Scientist: What surface does the binder cover on this target, the mycothiol-dependent maleylpyruvate isomerase metal-binding domain-containing protein from Micrococcales?

Colleague: It spans several helices, including the N-terminal one, and adjoining loops, one rich in proline. The structures and binding effects are all model predictions, so experiments might show otherwise.

Scientist: The target sequence is MVWQSIDVEREALADQLAQVDEAQWSTPSLCAGLTVREVLAHLTVSGAVSGPRWFAGVVRARFDFDKQVEDRLREQLGTSSSETLSRFRSTIGSRTSPPLPRLALLGEMVVHGEDIRRPLGLVRDYPAAALVALLRYYAGTNQVVIAKKRVRGLRLEAVDTGISLGEGDVVRGSTVALIMAMTGRSAYCAELTGPGVAELEARTS

The starting minibinder, with 74 residues, is DEAELEQILSLAIAVLSGDRSPEIQKQAKKMYNKINGINPDNEDPKYQEYVNDYDVEDAGYFLLFEYIKRKLEQ

Folding the sequences together gives this model.
Amino acid sequence: MVWQSIDVEREALADQLAQVDEAQWSTPSLCAGLTVREVLAHLTVSGAVSGPRWFAGVVRARFDFDKQVEDRLREQLGTSSSETLSRFRSTIGSRTSPPLPRLALLGEMVVHGEDIRRPLGLVRDYPAAALVALLRYYAGTNQVVIAKKRVRGLRLEAVDTGISLGEGDVVRGSTVALIMAMTGRSAYCAELTGPGVAELEARTS
Amino acid sequence: DEAELEQILSLAIAVLSGDRSPEIQKQAKKMYNKINGINPDNEDPKYQEYVNDYDVEDAGYFLLFEYIKRKLEQ
Repeated sequence: MVWQSIDVEREALADQLAQVDEAQWSTPSLCAGLTVREVLAHLTVSGAVSGPRWFAGVVRARFDFDKQVEDRLREQLGTSSSETLSRFRSTIGSRTSPPLPRLALLGEMVVHGEDIRRPLGLVRDYPAAALVALLRYYAGTNQVVIAKKRVRGLRLEAVDTGISLGEGDVVRGSTVALIMAMTGRSAYCAELTGPGVAELEARTS
Repeated sequence: DEAELEQILSLAIAVLSGDRSPEIQKQAKKMYNKINGINPDNEDPKYQEYVNDYDVEDAGYFLLFEYIKRKLEQ
């Protein structure tokens, strides 16, 4: 079930990126310090590097986790944007993943998908069931990204899916905008309304 | 806490060495869910479908990496 959802997101992103101009690949993403191309390479790592291989890489990096991330990303960039995309497409159908919950991997596809899509002016309507599951997941955890702490004391109201979570000053908007803001993408706060938005935006800076 | 850290390591070793006894699988899943903020009792059917898609070997690697991460932060 979740793996099928991940492959749907992989294919949708790959198909959209097949249509972009070469110059667009160097566009800054919403992931600070990374281009669209580099974020896609990061997503390729998630589907290409097994747990044992990830562990071996951490040992080689002398337990410098930042270096391990950088090394794996550089491996997946390839020599051209066409190769970057080709490597990402090869992850479709793969069941290799880092040692994270599968729901977290789906979250990486949605969140980093938006990190890519928004700067490029691309739009995707994500399946509602996936967005509901992700909103609940991020509200309960800080494991992949500081999200639970970021929305502590706020009431989230997702107008498109009808989900409300938490207590406090209201932050209202689309489910995807709530997910992106709570995962630290302040650009999405402009799409949110309510008395809690100023506080959420301050926590995303 | 130190007791939880020792349990994390013990479960990681058991799972990665191939222990698939019902008790080890139950404890590994429980610890995995706890660390990841996964609520197995949330009755939303779509949430339950997503969180029940689980692989015990992946949980073993997750617990090992969690142990290492916490030790490095001490």

The first trial is Asp58→Asn, in the binder's fourth helix. What happens?

Colleague: It is expected to enhance affinity, and becomes the current lead. The starting design has no reliable placement on the target, whereas this one docks with Asn58 lightly touching the target's Ser97 to Leu100 loop and Arg102. An amide can donate hydrogen bonds to backbone, which may suit a loop, but such faint contacts don't establish the cause.

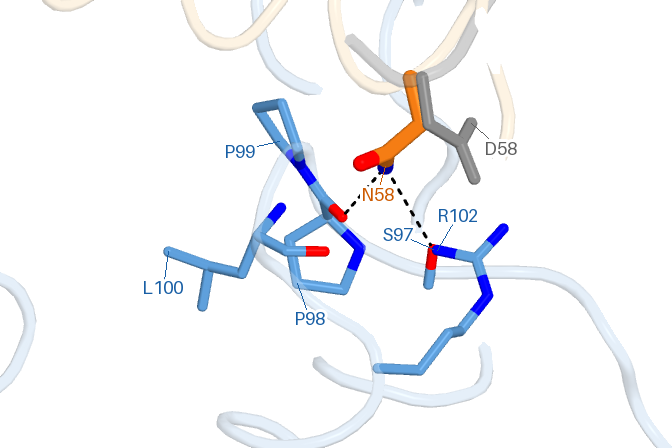
Asp58→Asn beside target Ser97 to Leu100 and Arg102, with the old side chain gray, the new one orange and target residues blue. Throughout, dashed lines are the polar contacts of just the one model drawn; the description keeps to bonds found in a majority of the models.

Scientist: What about Tyr50→His, in the third helix?

Colleague: That is expected to reduce affinity, so tyrosine stays. Tyr50 rests against target Val2, Leu103, Leu106, Ala130 and Ala133 and hydrogen-bonds to Ser5. Histidine keeps only Val2, Leu103 and Ala133, and binder Phe65 also loses target Phe65. A smaller, more polar ring probably fills this hydrophobic pocket less well.

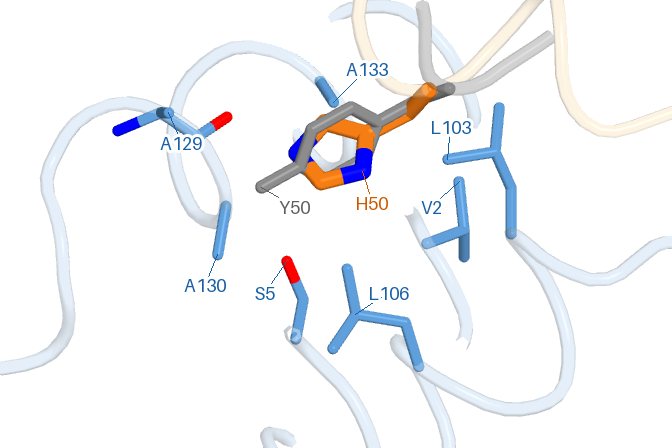
Tyr50→His near target Val2, Ser5, Leu103 and Leu106.

Scientist: And Tyr50→Phe together with Phe65→Leu, in the fourth helix?

Colleague: The pair is expected to enhance affinity, and both carry forward. Phe50 keeps tyrosine's nonpolar partners and packs against target Ser5 in place of the hydrogen bond. Leu65 retains target Phe55, Val58 and Pro99 but leaves Trp54 and Phe65. Binder Tyr61 gains target Phe55, while binder Ile68 loses target Phe65. Neither edit can be credited alone.

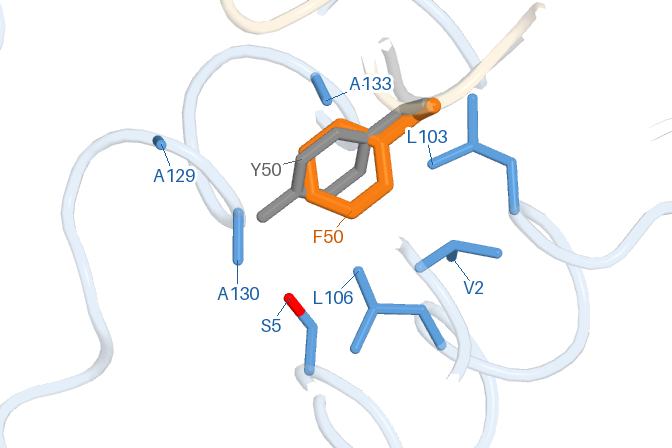
Tyr50→Phe among target Val2, Ser5, Leu103, Leu106 and Ala133.

Scientist: What does Lys46→Tyr do, in the third helix?

Colleague: Affinity is expected to stay about the same, so lysine remains. Both side chains lie against target Ala129, and the ring finds no extra partner, though binder Asp44 now touches target Arg136.

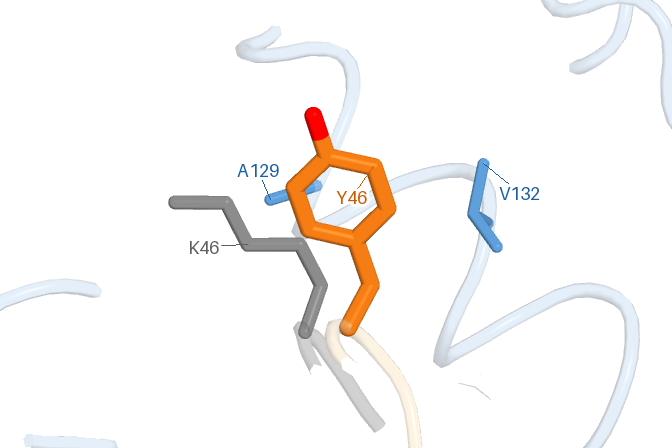
Lys46→Tyr beside target Ala129 and Val132.

Scientist: How does Tyr32→Phe fare, in the second helix?

Colleague: It is expected to enhance affinity and joins the current lead. Either ring sits on target Pro101, and binder Asn58 loses a hydrogen bond to target Ser97, so the contacts don't explain the gain. Perhaps this nonpolar spot favors a ring without a hydroxyl.

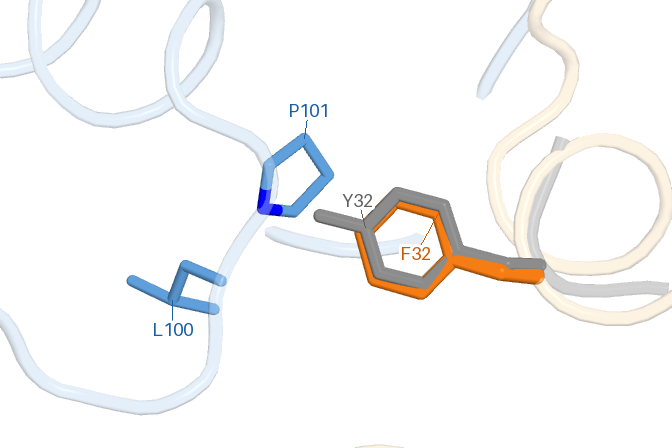
Tyr32→Phe beside target Leu100 and Pro101.

Scientist: Suppose Lys46→Glu is combined with Leu65→Phe?

Colleague: Together they are expected to reduce affinity, and neither is kept. Glu46 touches target Ala129 as lysine does. The restored phenylalanine keeps target Phe55 and Val58, and exchanges target Phe65 for Trp54 and Pro99. Either the charge reversal or the bulkier ring could be responsible.

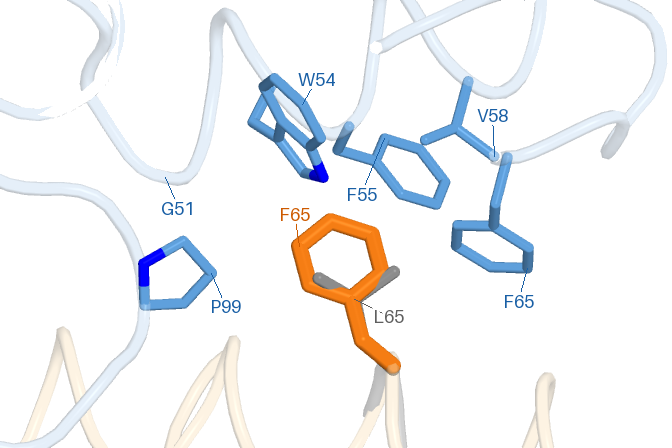
Leu65→Phe near target Trp54, Phe55, Val58, Phe65 and Pro99.

Scientist: And Lys46→Phe?

Colleague: This is expected to enhance affinity greatly, making a new current lead. Contact extends from target Ala129 to Ala130 and Ala133, whose small side chains plausibly let a nonpolar group settle against the helix. Binder Tyr47 gains target Tyr137, and Phe50 trades target Ala133 for Ile6 and Arg102. The gain comes despite losing binder Asp55's salt bridge to target Arg102 and Asn58's hydrogen bond to the target's Leu100 backbone.

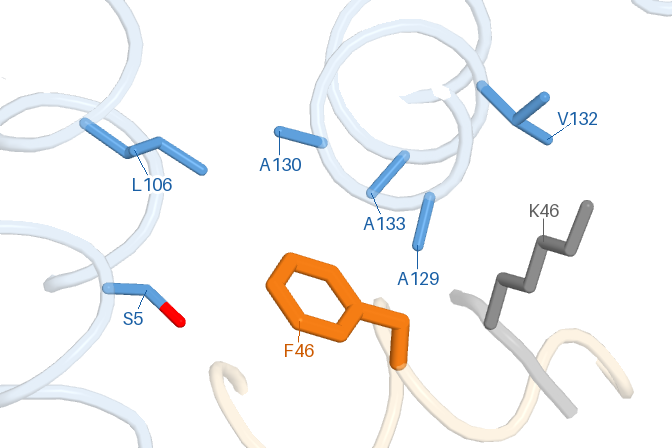
Lys46→Phe beside target Ala129, Ala130 and Ala133.

Scientist: What follows from Asp53→Lys, in the loop after the third helix?

Colleague: It is expected to reduce affinity sharply, so aspartate stays. Asp53 touches target Val2 and forms a salt bridge with Arg102. Lysine keeps only Val2, and likely puts a repelling charge near the arginine. Binder Asp44 also loses its salt bridge to target Arg136, and Phe50 loses target Ile6.

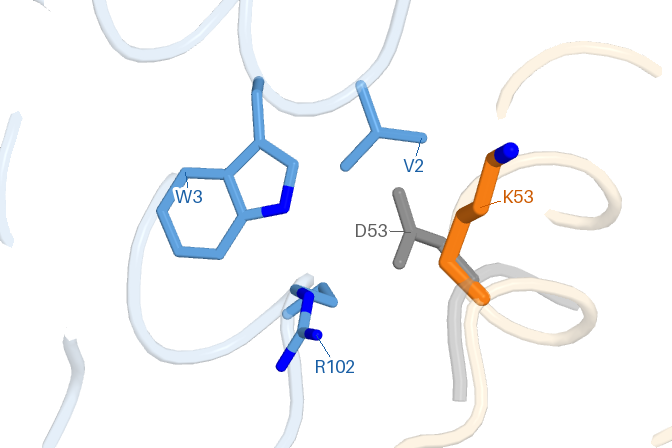
Asp53→Lys near target Val2, Trp3 and Arg102.

Scientist: How about Ile35→Ala in the second helix, with Glu49→Lys in the third?

Colleague: They are expected to leave affinity essentially unchanged, and are set aside. Ile35 grazes target Gln143, while Ala35 hydrogen-bonds to it through the backbone. Glu49 rests on target Met1, but lysine only brushes Met1 and Val2. The Asp44 salt bridge goes, as does Asn58's bond to the target's Ser97 backbone. Small effects might cancel here.

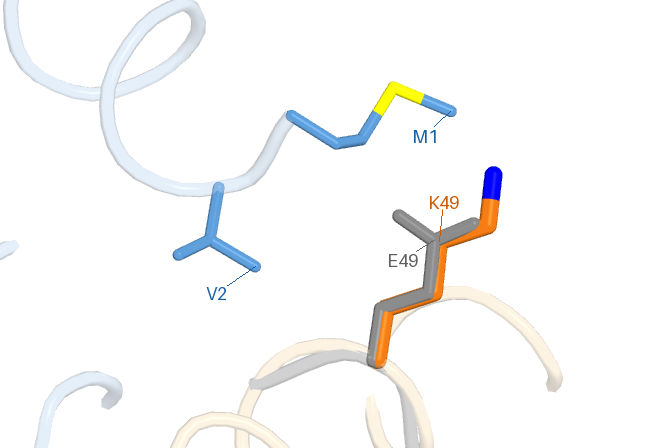
Glu49→Lys near target Met1 and Val2.

Scientist: What about Phe62→Leu, in the fourth helix?

Colleague: Little change in affinity is expected, and the current lead stands. Leucine keeps target Pro99 and gives up Gln143, suggesting that an aliphatic side chain covers the proline adequately.

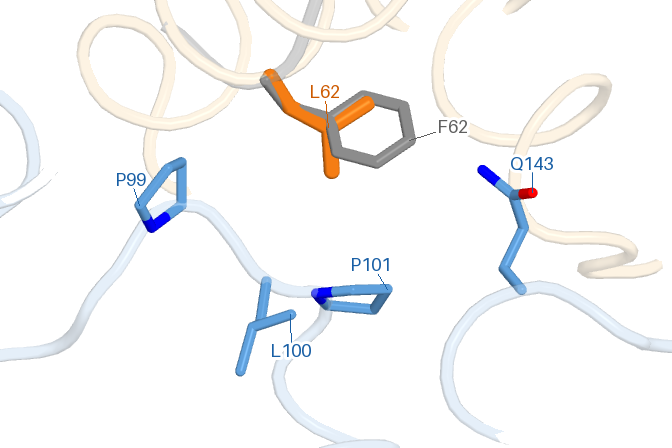
Phe62→Leu near target Pro99 and Gln143.

Scientist: And the two loop edits Asn42→Asp and Asp55→Met?

Colleague: Affinity is expected to hold steady, so neither is adopted. Asn42 only skims target Arg136, whereas Asp42 forms a salt bridge with it. Binder Asp44 loses its own bridge, so one acid may simply replace another. Either residue at binder position 55 scarcely reaches target Arg102.

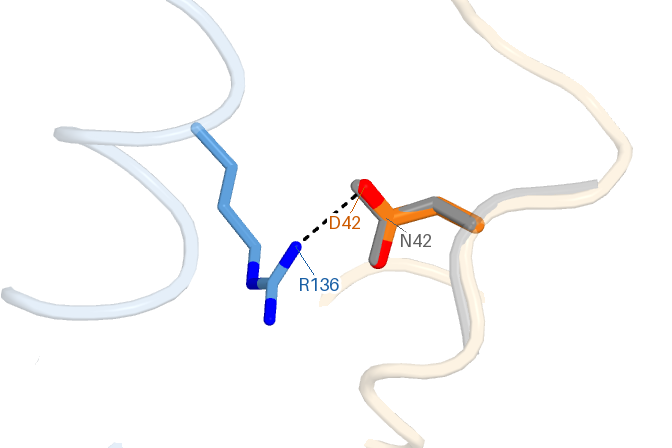
Asn42→Asp beside target Arg136.

Scientist: What happens with Phe32→Ile plus Gly37→Leu, in the loop after the second helix?

Colleague: The combination is expected to reduce affinity severely, and is rejected. In the current lead, Phe32 covers target Pro101 and Gly37 grazes target Gly140 and Thr141. The variant has no dependable docking, so its contacts can't be read. Isoleucine may cover the proline poorly, or leucine may crowd the target or strain a loop that needs glycine's flexibility.

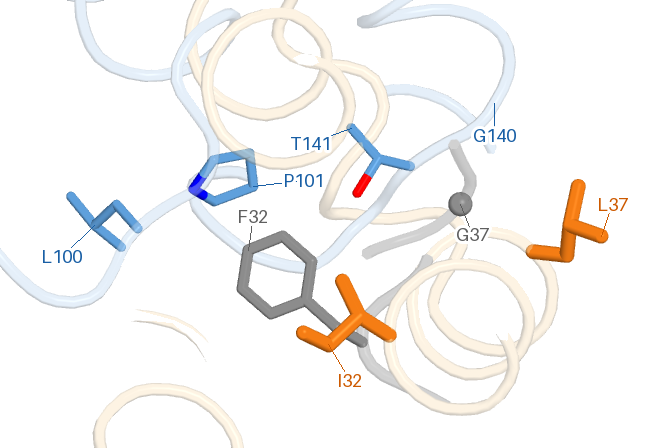
Phe32→Ile and Gly37→Leu, laid onto the earlier design's pose, near target Pro101, Gly140 and Thr141.

Scientist: What does Phe46→Thr do?

Colleague: It is expected to leave affinity roughly level, and phenylalanine stays. Threonine keeps target Ala129 and Ala133 but loses Ala130, and the Asp44 salt bridge drops out. A ring therefore seems unnecessary. Reaching Ala133 may matter more, since phenylalanine and threonine do so, while lysine, tyrosine and glutamate don't.

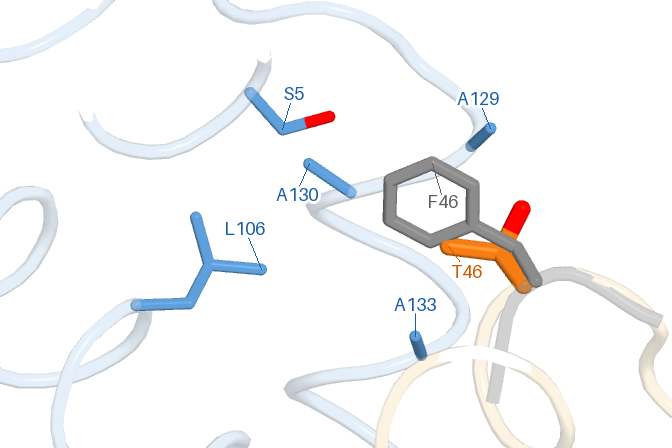
Phe46→Thr beside target Ala129, Ala130 and Ala133.

Scientist: And Leu64→Met, in the fourth helix?

Colleague: No appreciable shift in affinity is expected, so leucine remains. Both flexible nonpolar side chains lean on target Phe55, apparently doing the same job.

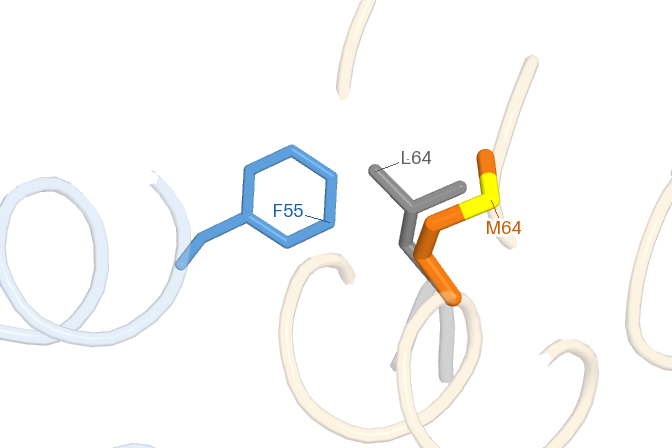
Leu64→Met beside target Phe55.

Scientist: How does Asn58→Glu compare?

Colleague: Affinity is expected to be much the same, and asparagine is retained. Asn58 hydrogen-bonds to target Ser97 and the Pro98 backbone and packs against Pro99. Glutamate swaps those for a salt bridge with target Arg102, while binder Phe50 gains target Ser5. Negative charge alone thus seems unlikely to be the starting aspartate's problem; glutamate's extra length may help it reach the arginine.

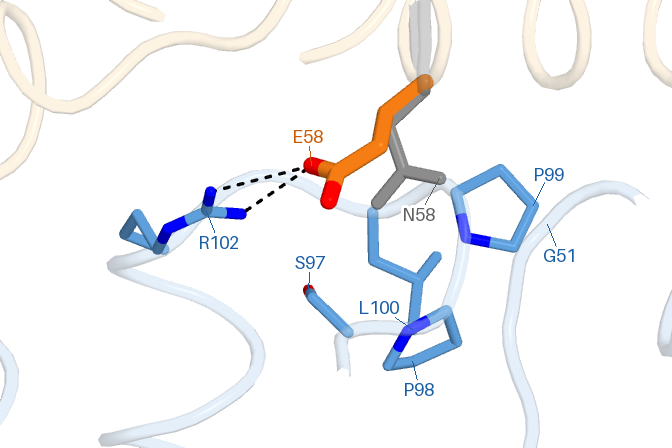
Asn58→Glu near target Ser97, Pro98, Pro99 and Arg102.

Scientist: What about Leu72→Val, near the binder's C-terminus?

Colleague: It is expected to make little difference to affinity, and isn't kept. Leucine brushes target Phe63 and Phe65, and valine only Phe63. Binder Ile68 picks up target Phe65, and the Asp44 salt bridge is lost. Position 72 appears peripheral.

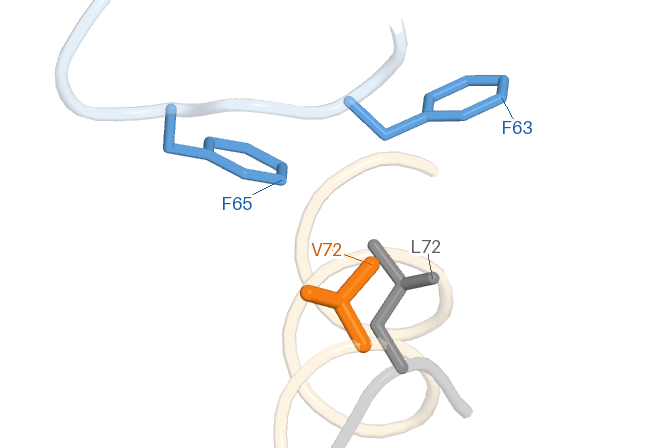
Leu72→Val near target Phe63 and Phe65.

Scientist: Which design is best overall?

Colleague: The one carrying Tyr32→Phe, Lys46→Phe, Tyr50→Phe, Asp58→Asn and Phe65→Leu. It has a confidently modelled interface and is expected to bind far better than the start.

Its sequence is DEAELEQILSLAIAVLSGDRSPEIQKQAKKMFNKINGINPDNEDPFYQEFVNDYDVENAGYFLLLEYIKRKLEQ

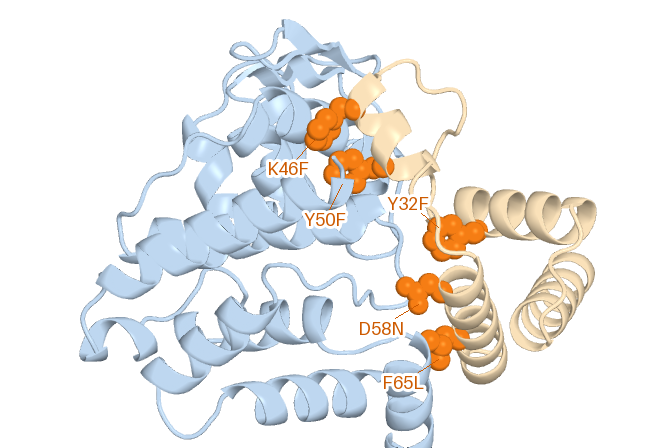
The final complex, with the target pale blue, the binder pale orange and side chains that differ from the start as orange spheres.

Scientist: So what does this target want from a binder?

Colleague: The predictions favor broad nonpolar coverage. Binder Phe50 fills the pocket of target Val2, Ile6, Leu103 and Leu106, with Tyr47 nearby on Leu103 and Tyr137. Binder position 46 suits phenylalanine or threonine reaching target Ala133, and position 32 favors phenylalanine over tyrosine on target Pro101. Binder Tyr61, Leu64 and Leu65 surround target Phe55, and position 62 accepts phenylalanine or leucine on target Pro99.

Among polar residues, they favor binder Asp53 facing target Arg102, and asparagine or glutamate at position 58. The salt bridge to target Arg136 looks more dispensable. They argue against lysine at binder position 53, histidine at 50 and aspartate at 58, and against pairing Glu46 with Phe65 or Ile32 with Leu37 in the binder.